Designing a nanobody against a DUF2147 domain-containing protein

The target is a DUF2147 domain-containing protein from Cytophagales. The site is a stretch of strands and a loop bearing a tryptophan.

Target sequence: MKTLMLFLGLLLTSVSMNAQQSINGIWNTGQDNTTIEINSSTGKIHSSNNEKATIGKLIVKDLNKIDNAYKGKLYIIKKKRWVDVEFVPNGNSLTVTISKGWQSKTLMWNLVEKL

Starting nanobody: QVQLVESGGGLVQAGGSLRLSCAASGRTISNYIMGWFRQAQGKEREFVATIVGAAAMTYYTNSVKGRFTISRDDATNTVYLQMNSLKPEDTAIYYCAAKEIGPGNDSDLNQTKAYWGQGTQVTVSS

A model of the two together, with the target as the first chain:
Amino acid sequence: MKTLMLFLGLLLTSVSMNAQQSINGIWNTGQDNTTIEINSSTGKIHSSNNEKATIGKLIVKDLNKIDNAYKGKLYIIKKKRWVDVEFVPNGNSLTVTISKGWQSKTLMWNLVEKL
Amino acid sequence: QVQLVESGGGLVQAGGSLRLSCAASGRTISNYIMGWFRQAQGKEREFVATIVGAAAMTYYTNSVKGRFTISRDDATNTVYLQMNSLKPEDTAIYYCAAKEIGPGNDSDLNQTKAYWGQGTQVTVSS
């Protein structure tokens, strides 16, 4: 009984120290009920109430993990262009920082389903 | 309240290199968009480069791409501009700048927007 409890305590500690920073999943952007499925190095529109949003359209590309963040490109539908993006996972939230030149903006996406 | 102090400017021959430093104090720069701007005699201040985010996203004006590299050392709270293959047209006062990253719709928390250093002169002779 003591040995099993100690083993479970060590396992919980190991899981906590080895927490995954993966951002694979379906994320709600909070705009037009649009969700994005991120898988590995890309992200695609999963669902949307926006008539201009095409389901399956590539919206995130070239994702690379750098420390506790993911850096890549995000397509801005309204502006019809790709911008630099960073994703930082924090539990069921994803801090999204977009940048172009001297301008930068932070958004929050919320997890719908982990993959 | 961020204070910025540039250093590393000077006189250099065309084709040479310089490294500018921007020491920041008051707040950690990891939560800011950090940038370099320059102003040549008789001209408006123009954007040169920025660095932002945990993943160090960088952006450069076209005339310096491939020649200039912006970098950041969070442990020393310092931003750098490595300038290679310098040209006479790079002659200017170089300013370090910092701006807080805010939510797009949070205008009621409007902070003091940009902080500027005093500048450091770079002169590139032919």

Numbering runs sequentially along each chain. Initially, binder Ile33, Phe37, Ala97 and Lys99 surround target Trp102, while CDR2 lies against the strands around target Glu86. Every structure and binding verdict here is computed, and none is measured. All mutations are in the binder, each made on the running best, which begins as the starting nanobody.

Trial 1. Met57Arg changes a CDR2 methionine that rests on target Lys71, Asp84, Val85, Glu86, Thr97 and Ser99. Is binding preserved in this variant? Prediction: yes, essentially preserved. Arginine forms a salt bridge with target Asp84 and hydrogen-bonds to the Gly72 and Val85 backbone. Lost packing and the nearby positive charge of target Lys71 may cancel those gains. Met57 stays.

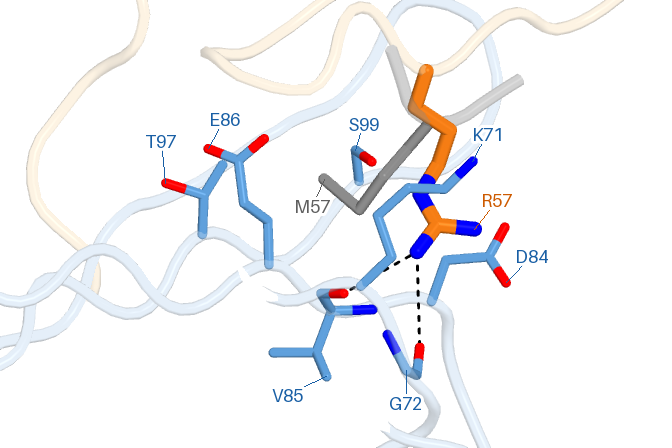
Met57Arg near target Lys71, Asp84 and Glu86, with the old side chain gray, the new one orange and target residues blue. The close-ups each come from a single predicted structure, whose polar contacts are dashed; some don't hold up in repeat predictions, and the text doesn't count them.

Trial 2. Gly102Pro replaces a CDR3 glycine that only grazes target Ser104, Lys105 and Thr106. Is the variant an improvement over the running best? Prediction: yes, an improvement. The backbone at this position now hydrogen-bonds to that of target Thr106. Proline restricts backbone rotation, so it may hold the loop in a shape suited to this strand. The mutation is carried forward.

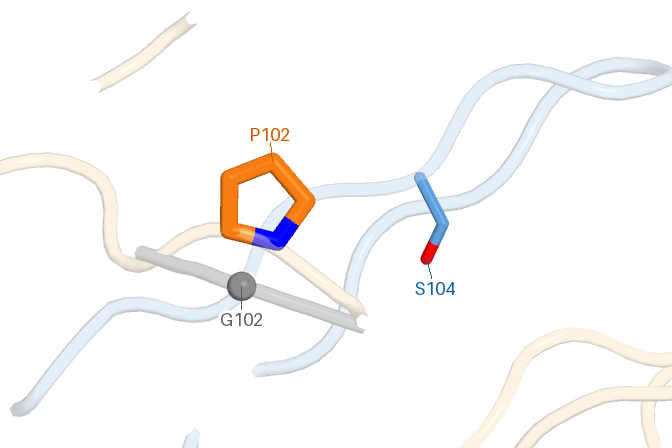
Gly102Pro beside target Ser104.

Trial 3. Gly53Asp adds an acid in CDR2, where glycine has only faint contact with target Glu86. Is the variant worth pursuing for binding? Prediction: no, it binds far worse. The complex cannot be modelled reliably, so the new contacts are unknown. Charge repulsion is plausible, as is crowding or the loss of glycine's backbone freedom. Gly53 stays.

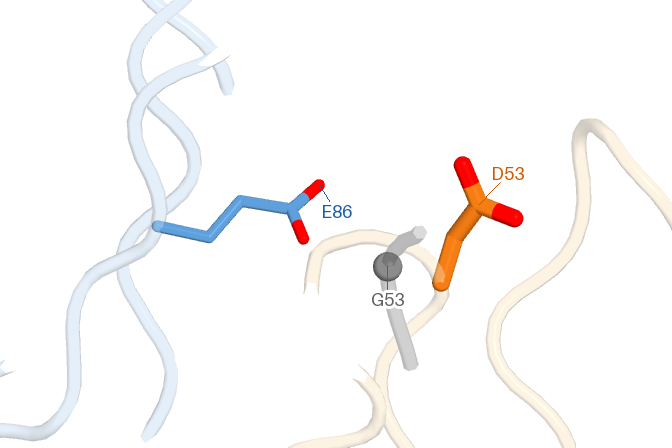
Gly53Asp and target Glu86, with the variant laid onto the earlier design's pose.

Trial 4. Tyr59His alters a CDR2 ring lying against target Gly101. Does the variant preserve binding? Prediction: yes, it is essentially unchanged. Histidine covers the same glycine, suggesting that a smaller ring suffices, although binder Phe47 loses its contact there. Tyr59 is kept.

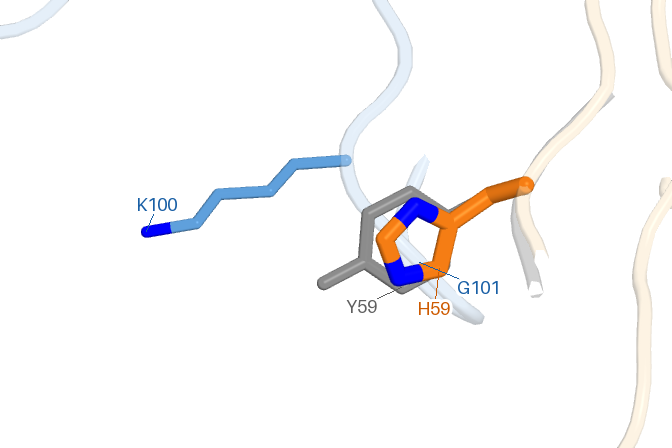
Tyr59His near target Lys100 and Gly101.

Trial 5. Ile33Arg and Thr58Lys come together. Ile33, in CDR1, touches target Trp102 and Ser104, while Thr58, in CDR2, scarcely reaches target Asp84. Does the pair improve on the running best? Prediction: no, it is a large step backward. No dependable binding arrangement emerges. Long, charged arginine may fit poorly beside the tryptophan, but the mutations' effects cannot be separated. Both are dropped.

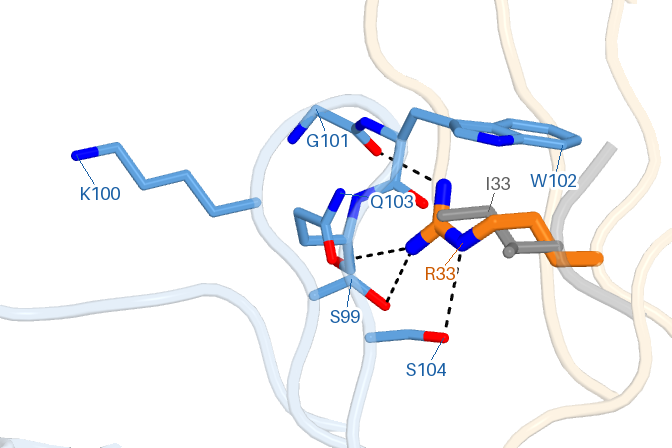
Ile33Arg with target Ser99 through Ser104.

Trial 6. Gly53Asn puts a neutral amide in place of the CDR2 glycine that skims target Glu86. Is this variant worth pursuing? Prediction: no, it binds far worse, again without a trustworthy pose. Since asparagine fares like aspartate, charge alone is an unlikely explanation. The position probably lacks room or needs a backbone shape that favors glycine, which stays.

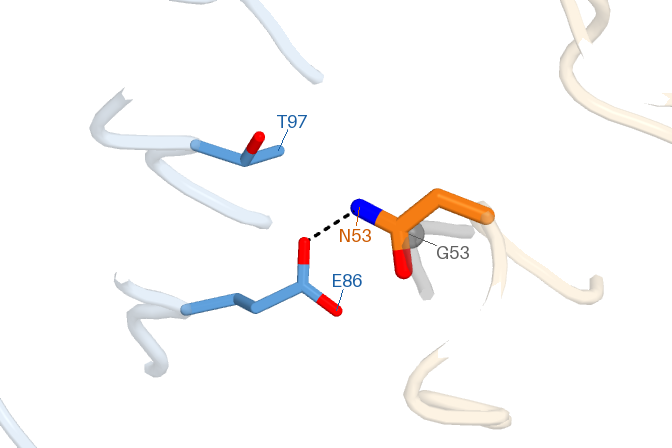
Gly53Asn near target Glu86 and Thr97.

Trial 7. Ser107Tyr and Gln111Asp change CDR3 residues that have no lasting contact with the target. Is binding preserved? Prediction: preserved and improved. Tyrosine nestles against target Gln31, Ile76, Ile98 and Leu107, hydrogen-bonding to Trp109 and the Thr29 backbone. The new aspartate hydrogen-bonds to target Gln103. Binder Asp106 and Asp108 also gain salt bridges to target Lys105 and Lys79, respectively. Covering a largely nonpolar patch and adding polar links could both help, so the credit is undivided. Both mutations are carried forward.

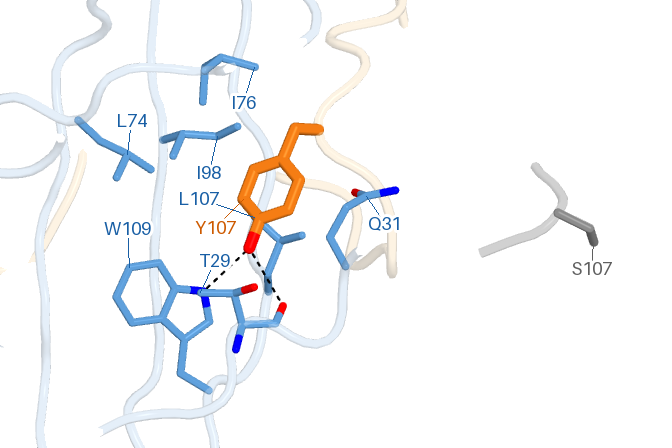
Ser107Tyr with target Thr29, Ile76, Ile98, Leu107 and Trp109, the old binder laid onto the new pose.

Trial 8. Ile33Phe enlarges the CDR1 side chain that leans on target Trp102. Is it an improvement over the running best? Prediction: no, a step backward. Phenylalanine touches more of the target, adding Ser99, Gln103 and Ser104. These neighbors are polar, however, and the ring may crowd them without offering hydrogen bonds. The mutation is dropped.

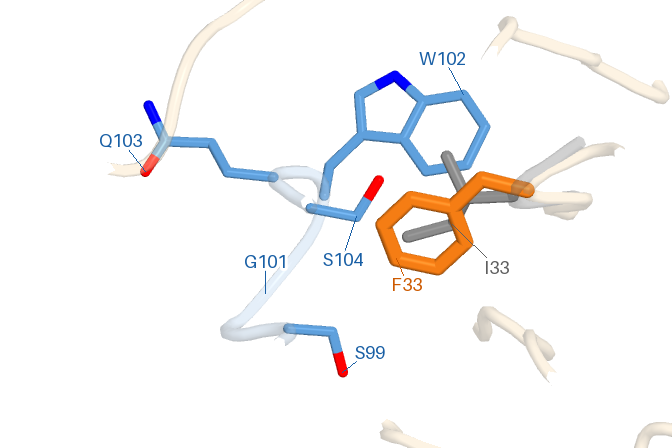
Ile33Phe among target Ser99, Trp102, Gln103 and Ser104.

Trial 9. Ile101Ala and Asp108Glu both lie in CDR3. Ile101 rests on target Ser104 and Lys105, while Asp108 pairs with target Lys79 and hydrogen-bonds through backbone to Lys105. Is the variant worth pursuing? Prediction: no, it binds far worse. Glutamate keeps the aspartate's interactions, whereas alanine trades packing for a backbone hydrogen bond to target Thr106. Some CDR2 contacts also shift. The lost isoleucine packing is the natural suspect, though neither mutation is tested alone. Both are dropped.

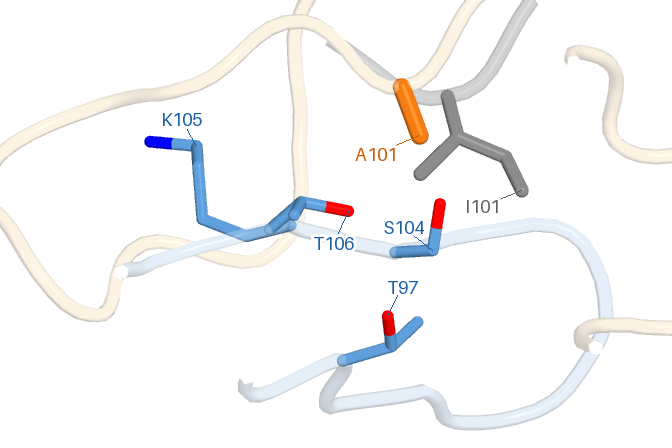
Ile101Ala with target Thr97, Ser104, Lys105 and Thr106.

Trial 10. Ile33Gln makes the CDR1 residue against target Trp102 polar. Is binding preserved in this variant? Prediction: preserved and improved. Glutamine still lies on the tryptophan and adds hydrogen bonds to target Ser104 and the Gly101 backbone, the latter no longer bonded to binder Thr50. Binder Phe47 now reaches Trp102 too. A slim, neutral amide seems to suit both the ring and its polar surroundings. The mutation is carried forward.

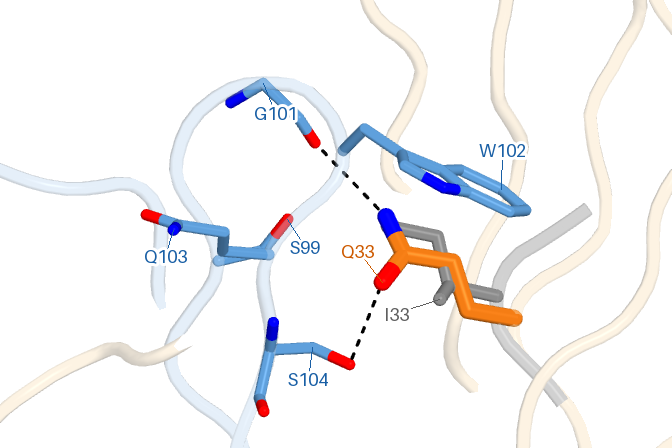
Ile33Gln with target Gly101, Trp102 and Ser104.

Trial 11. Gln33Lys is paired with Asn110Asp. Gln33 contacts target Gly101, Trp102 and Ser104, and Asn110, in CDR3, brushes target Gln103. Does the variant improve on the running best? Prediction: no, it is a large step backward. Lysine hydrogen-bonds to target Ser99 and the Gly101 and Gln103 backbone, but not Ser104. Asp110 forms a salt bridge with target Lys105, while binder Asp106 and Asp111 lose hydrogen bonds. Burying lysine's charge or disturbing CDR3 could be responsible. Neither mutation is kept.

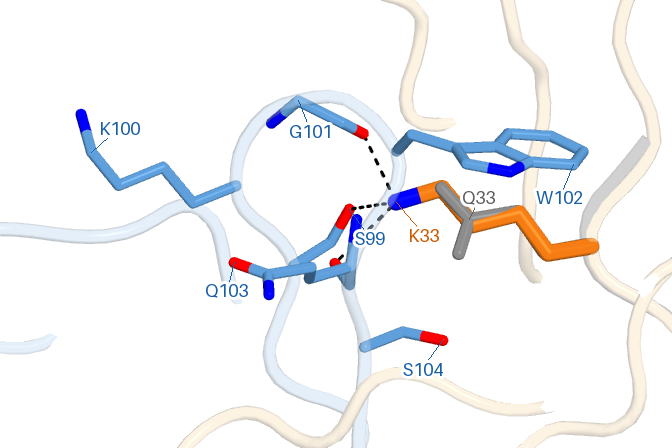
Gln33Lys with target Ser99 through Ser104.

Trial 12. Pro103Arg replaces a CDR3 proline at the fringe of target Lys105 and Thr106. Is it worth pursuing? Prediction: not for binding, which is about the same. Arginine lies against target Thr106 but finds no charged partner, and binder Asp106 loses its backbone hydrogen bond to target Lys105. The position appears peripheral, and Pro103 stays.

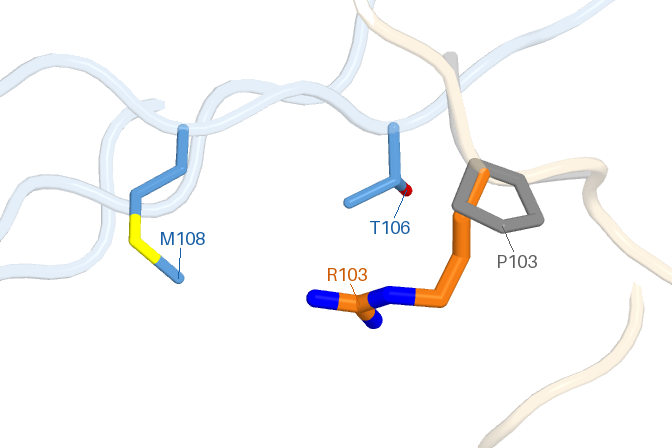
Pro103Arg near target Thr106 and Met108.

Trial 13. Gln33Thr and Asp111Tyr replace residues that hydrogen-bond to the target: Gln33 to Gly101 and Ser104, and Asp111 to Gln103. Is binding preserved? Prediction: no, it is reduced. The shorter threonine keeps contact with target Trp102 and Ser104 but misses the Gly101 backbone. Tyrosine merely rests against target Gln103. Either lost hydrogen bond might matter, and both mutations are dropped.

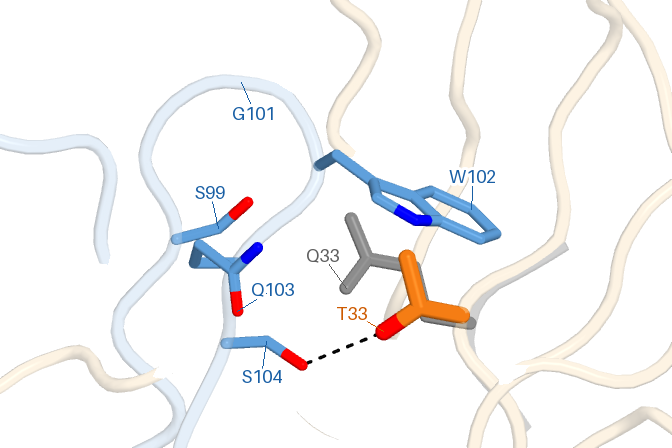
Gln33Thr with target Gly101, Trp102 and Ser104.

Trial 14. Ala55Leu enlarges a CDR2 residue that sits against target Ile66, Lys71 and Glu86, with a backbone hydrogen bond to Glu86. Is this an improvement over the running best? Prediction: no, a step backward. Leucine retains those contacts and adds target Ala69 and Tyr70, so the contacts offer no clear explanation. Its bulk may strain a snug fit. Ala55 stays.

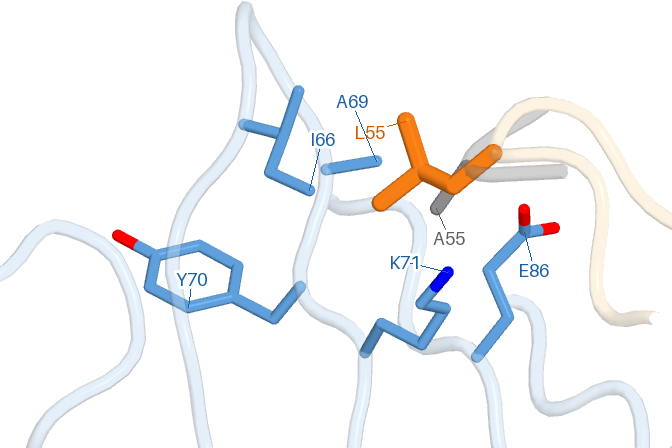
Ala55Leu among target Ile66, Ala69, Tyr70, Lys71 and Glu86.

Trial 15. Ala98Thr changes a residue at the base of CDR3 that hardly meets target Trp102. Is the variant worth pursuing? Prediction: not for binding, which is essentially unchanged. Threonine is just as marginal to the tryptophan, so this side chain probably contributes little to the interface. Ala98 stays.

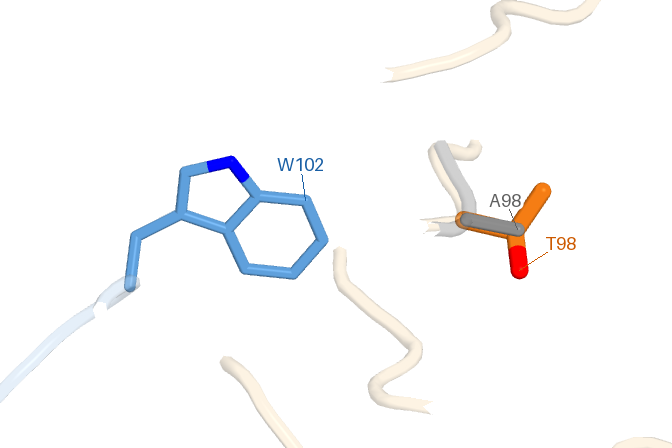
Ala98Thr near target Trp102.

Trial 16. Tyr107Phe removes the hydroxyl from a CDR3 residue that hydrogen-bonds to target Thr29 and Trp109 and touches Gln31, Leu74, Ile76, Ile98 and Leu107. Is binding preserved? Prediction: yes, essentially preserved. Phenylalanine gives up the hydrogen bonds but keeps the nonpolar contacts and rests against target Trp109. The hydroxyl therefore seems dispensable. With no gain, Tyr107 stays.

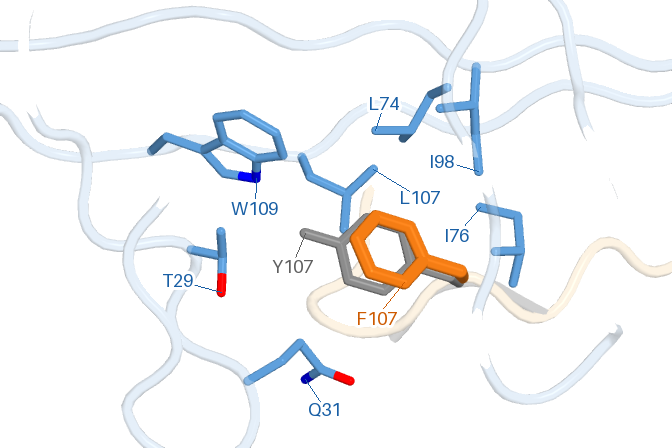
Tyr107Phe with target Thr29, Leu74, Ile76, Ile98, Leu107 and Trp109.

Trial 17. Gln33Lys now accompanies Pro103Val. Gln33 links to target Gly101, Trp102 and Ser104, while Pro103 lightly touches target Lys105 and Thr106. Does this pair improve on the running best? Prediction: no, it is a step backward. Lysine again gains hydrogen bonds to target Ser99 and Gln103 while losing Ser104, and valine meets target Thr106. Because position 103 tolerates arginine and both Lys33 variants fall behind, lysine is the likelier cause, though it is never isolated. Both mutations are dropped.

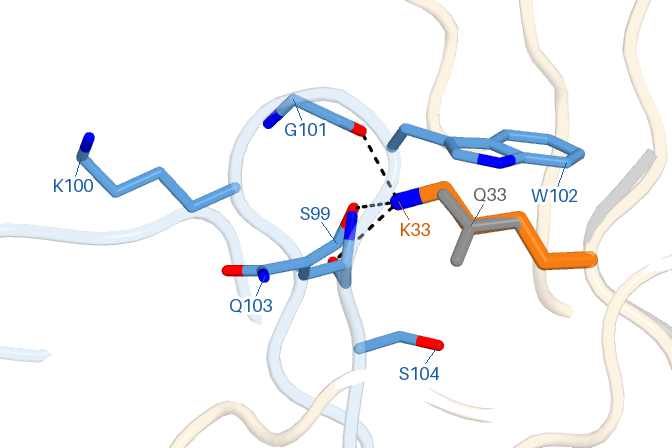
Gln33Lys with target Ser99, Gly101, Trp102, Gln103 and Ser104.

Trial 18. Tyr107Val shrinks the CDR3 residue that spans target Leu74, Ile76, Ile98 and Leu107 and hydrogen-bonds to Thr29 and Trp109. Is the variant worth pursuing? Prediction: not for binding, which is on par. Valine reaches only target Ile76 and Ile98, and binder Asp108 loses its salt bridge with target Lys79. Modest nonpolar contact may be enough here, or Asp111 may supply much of the gain in trial 7. Tyr107 is retained.

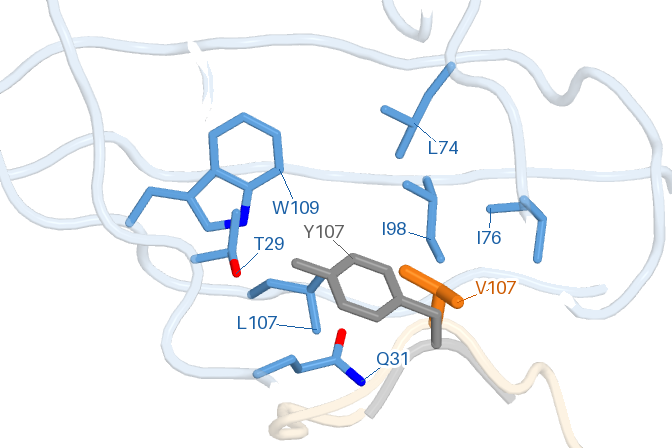
Tyr107Val with target Ile76, Ile98, Leu107 and Trp109.

The overall best is the design from trial 10, carrying Ile33Gln, Gly102Pro, Ser107Tyr and Gln111Asp. It is predicted to bind far better than the starting nanobody, with a confidently modelled interface.

Final nanobody: QVQLVESGGGLVQAGGSLRLSCAASGRTISNYQMGWFRQAQGKEREFVATIVGAAAMTYYTNSVKGRFTISRDDATNTVYLQMNSLKPEDTAIYYCAAKEIPPGNDYDLNDTKAYWGQGTQVTVSS

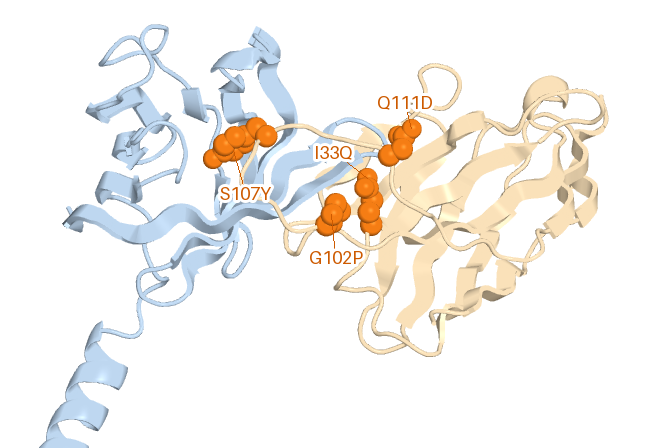
The whole final complex, with the target pale blue, the binder pale orange and side chains that differ from the start as orange spheres.

What does this target want from a binder? The predictions favor enclosing target Trp102 with binder Phe37, Phe47, Thr50, Ala97 and Lys99, together with a neutral glutamine at 33 that also hydrogen-bonds to the surrounding residues. Near target Glu86, they favor a compact CDR2, with glycine at 53 and alanine at 55.

In CDR3, the favored arrangement has Pro102 pairing with the backbone of target Thr106, probably helped by Ile101 alongside. Tyrosine, phenylalanine or valine at 107 can cover target Ile76 and Ile98. Binder Asp106, Asp108 and Asp111 meet target Lys105, Lys79 and Gln103, respectively, although their separate contributions are unresolved. Binder positions 57, 59, 98 and 103 tolerate the single mutations tried.

The predictions argue against added bulk at binder positions 53 and 55, against phenylalanine at 33 and, less certainly, against positive charge there. Extra contacts alone are a poor guide to predicted binding, which seems to depend more on whether a side chain's size and polarity suit its surroundings.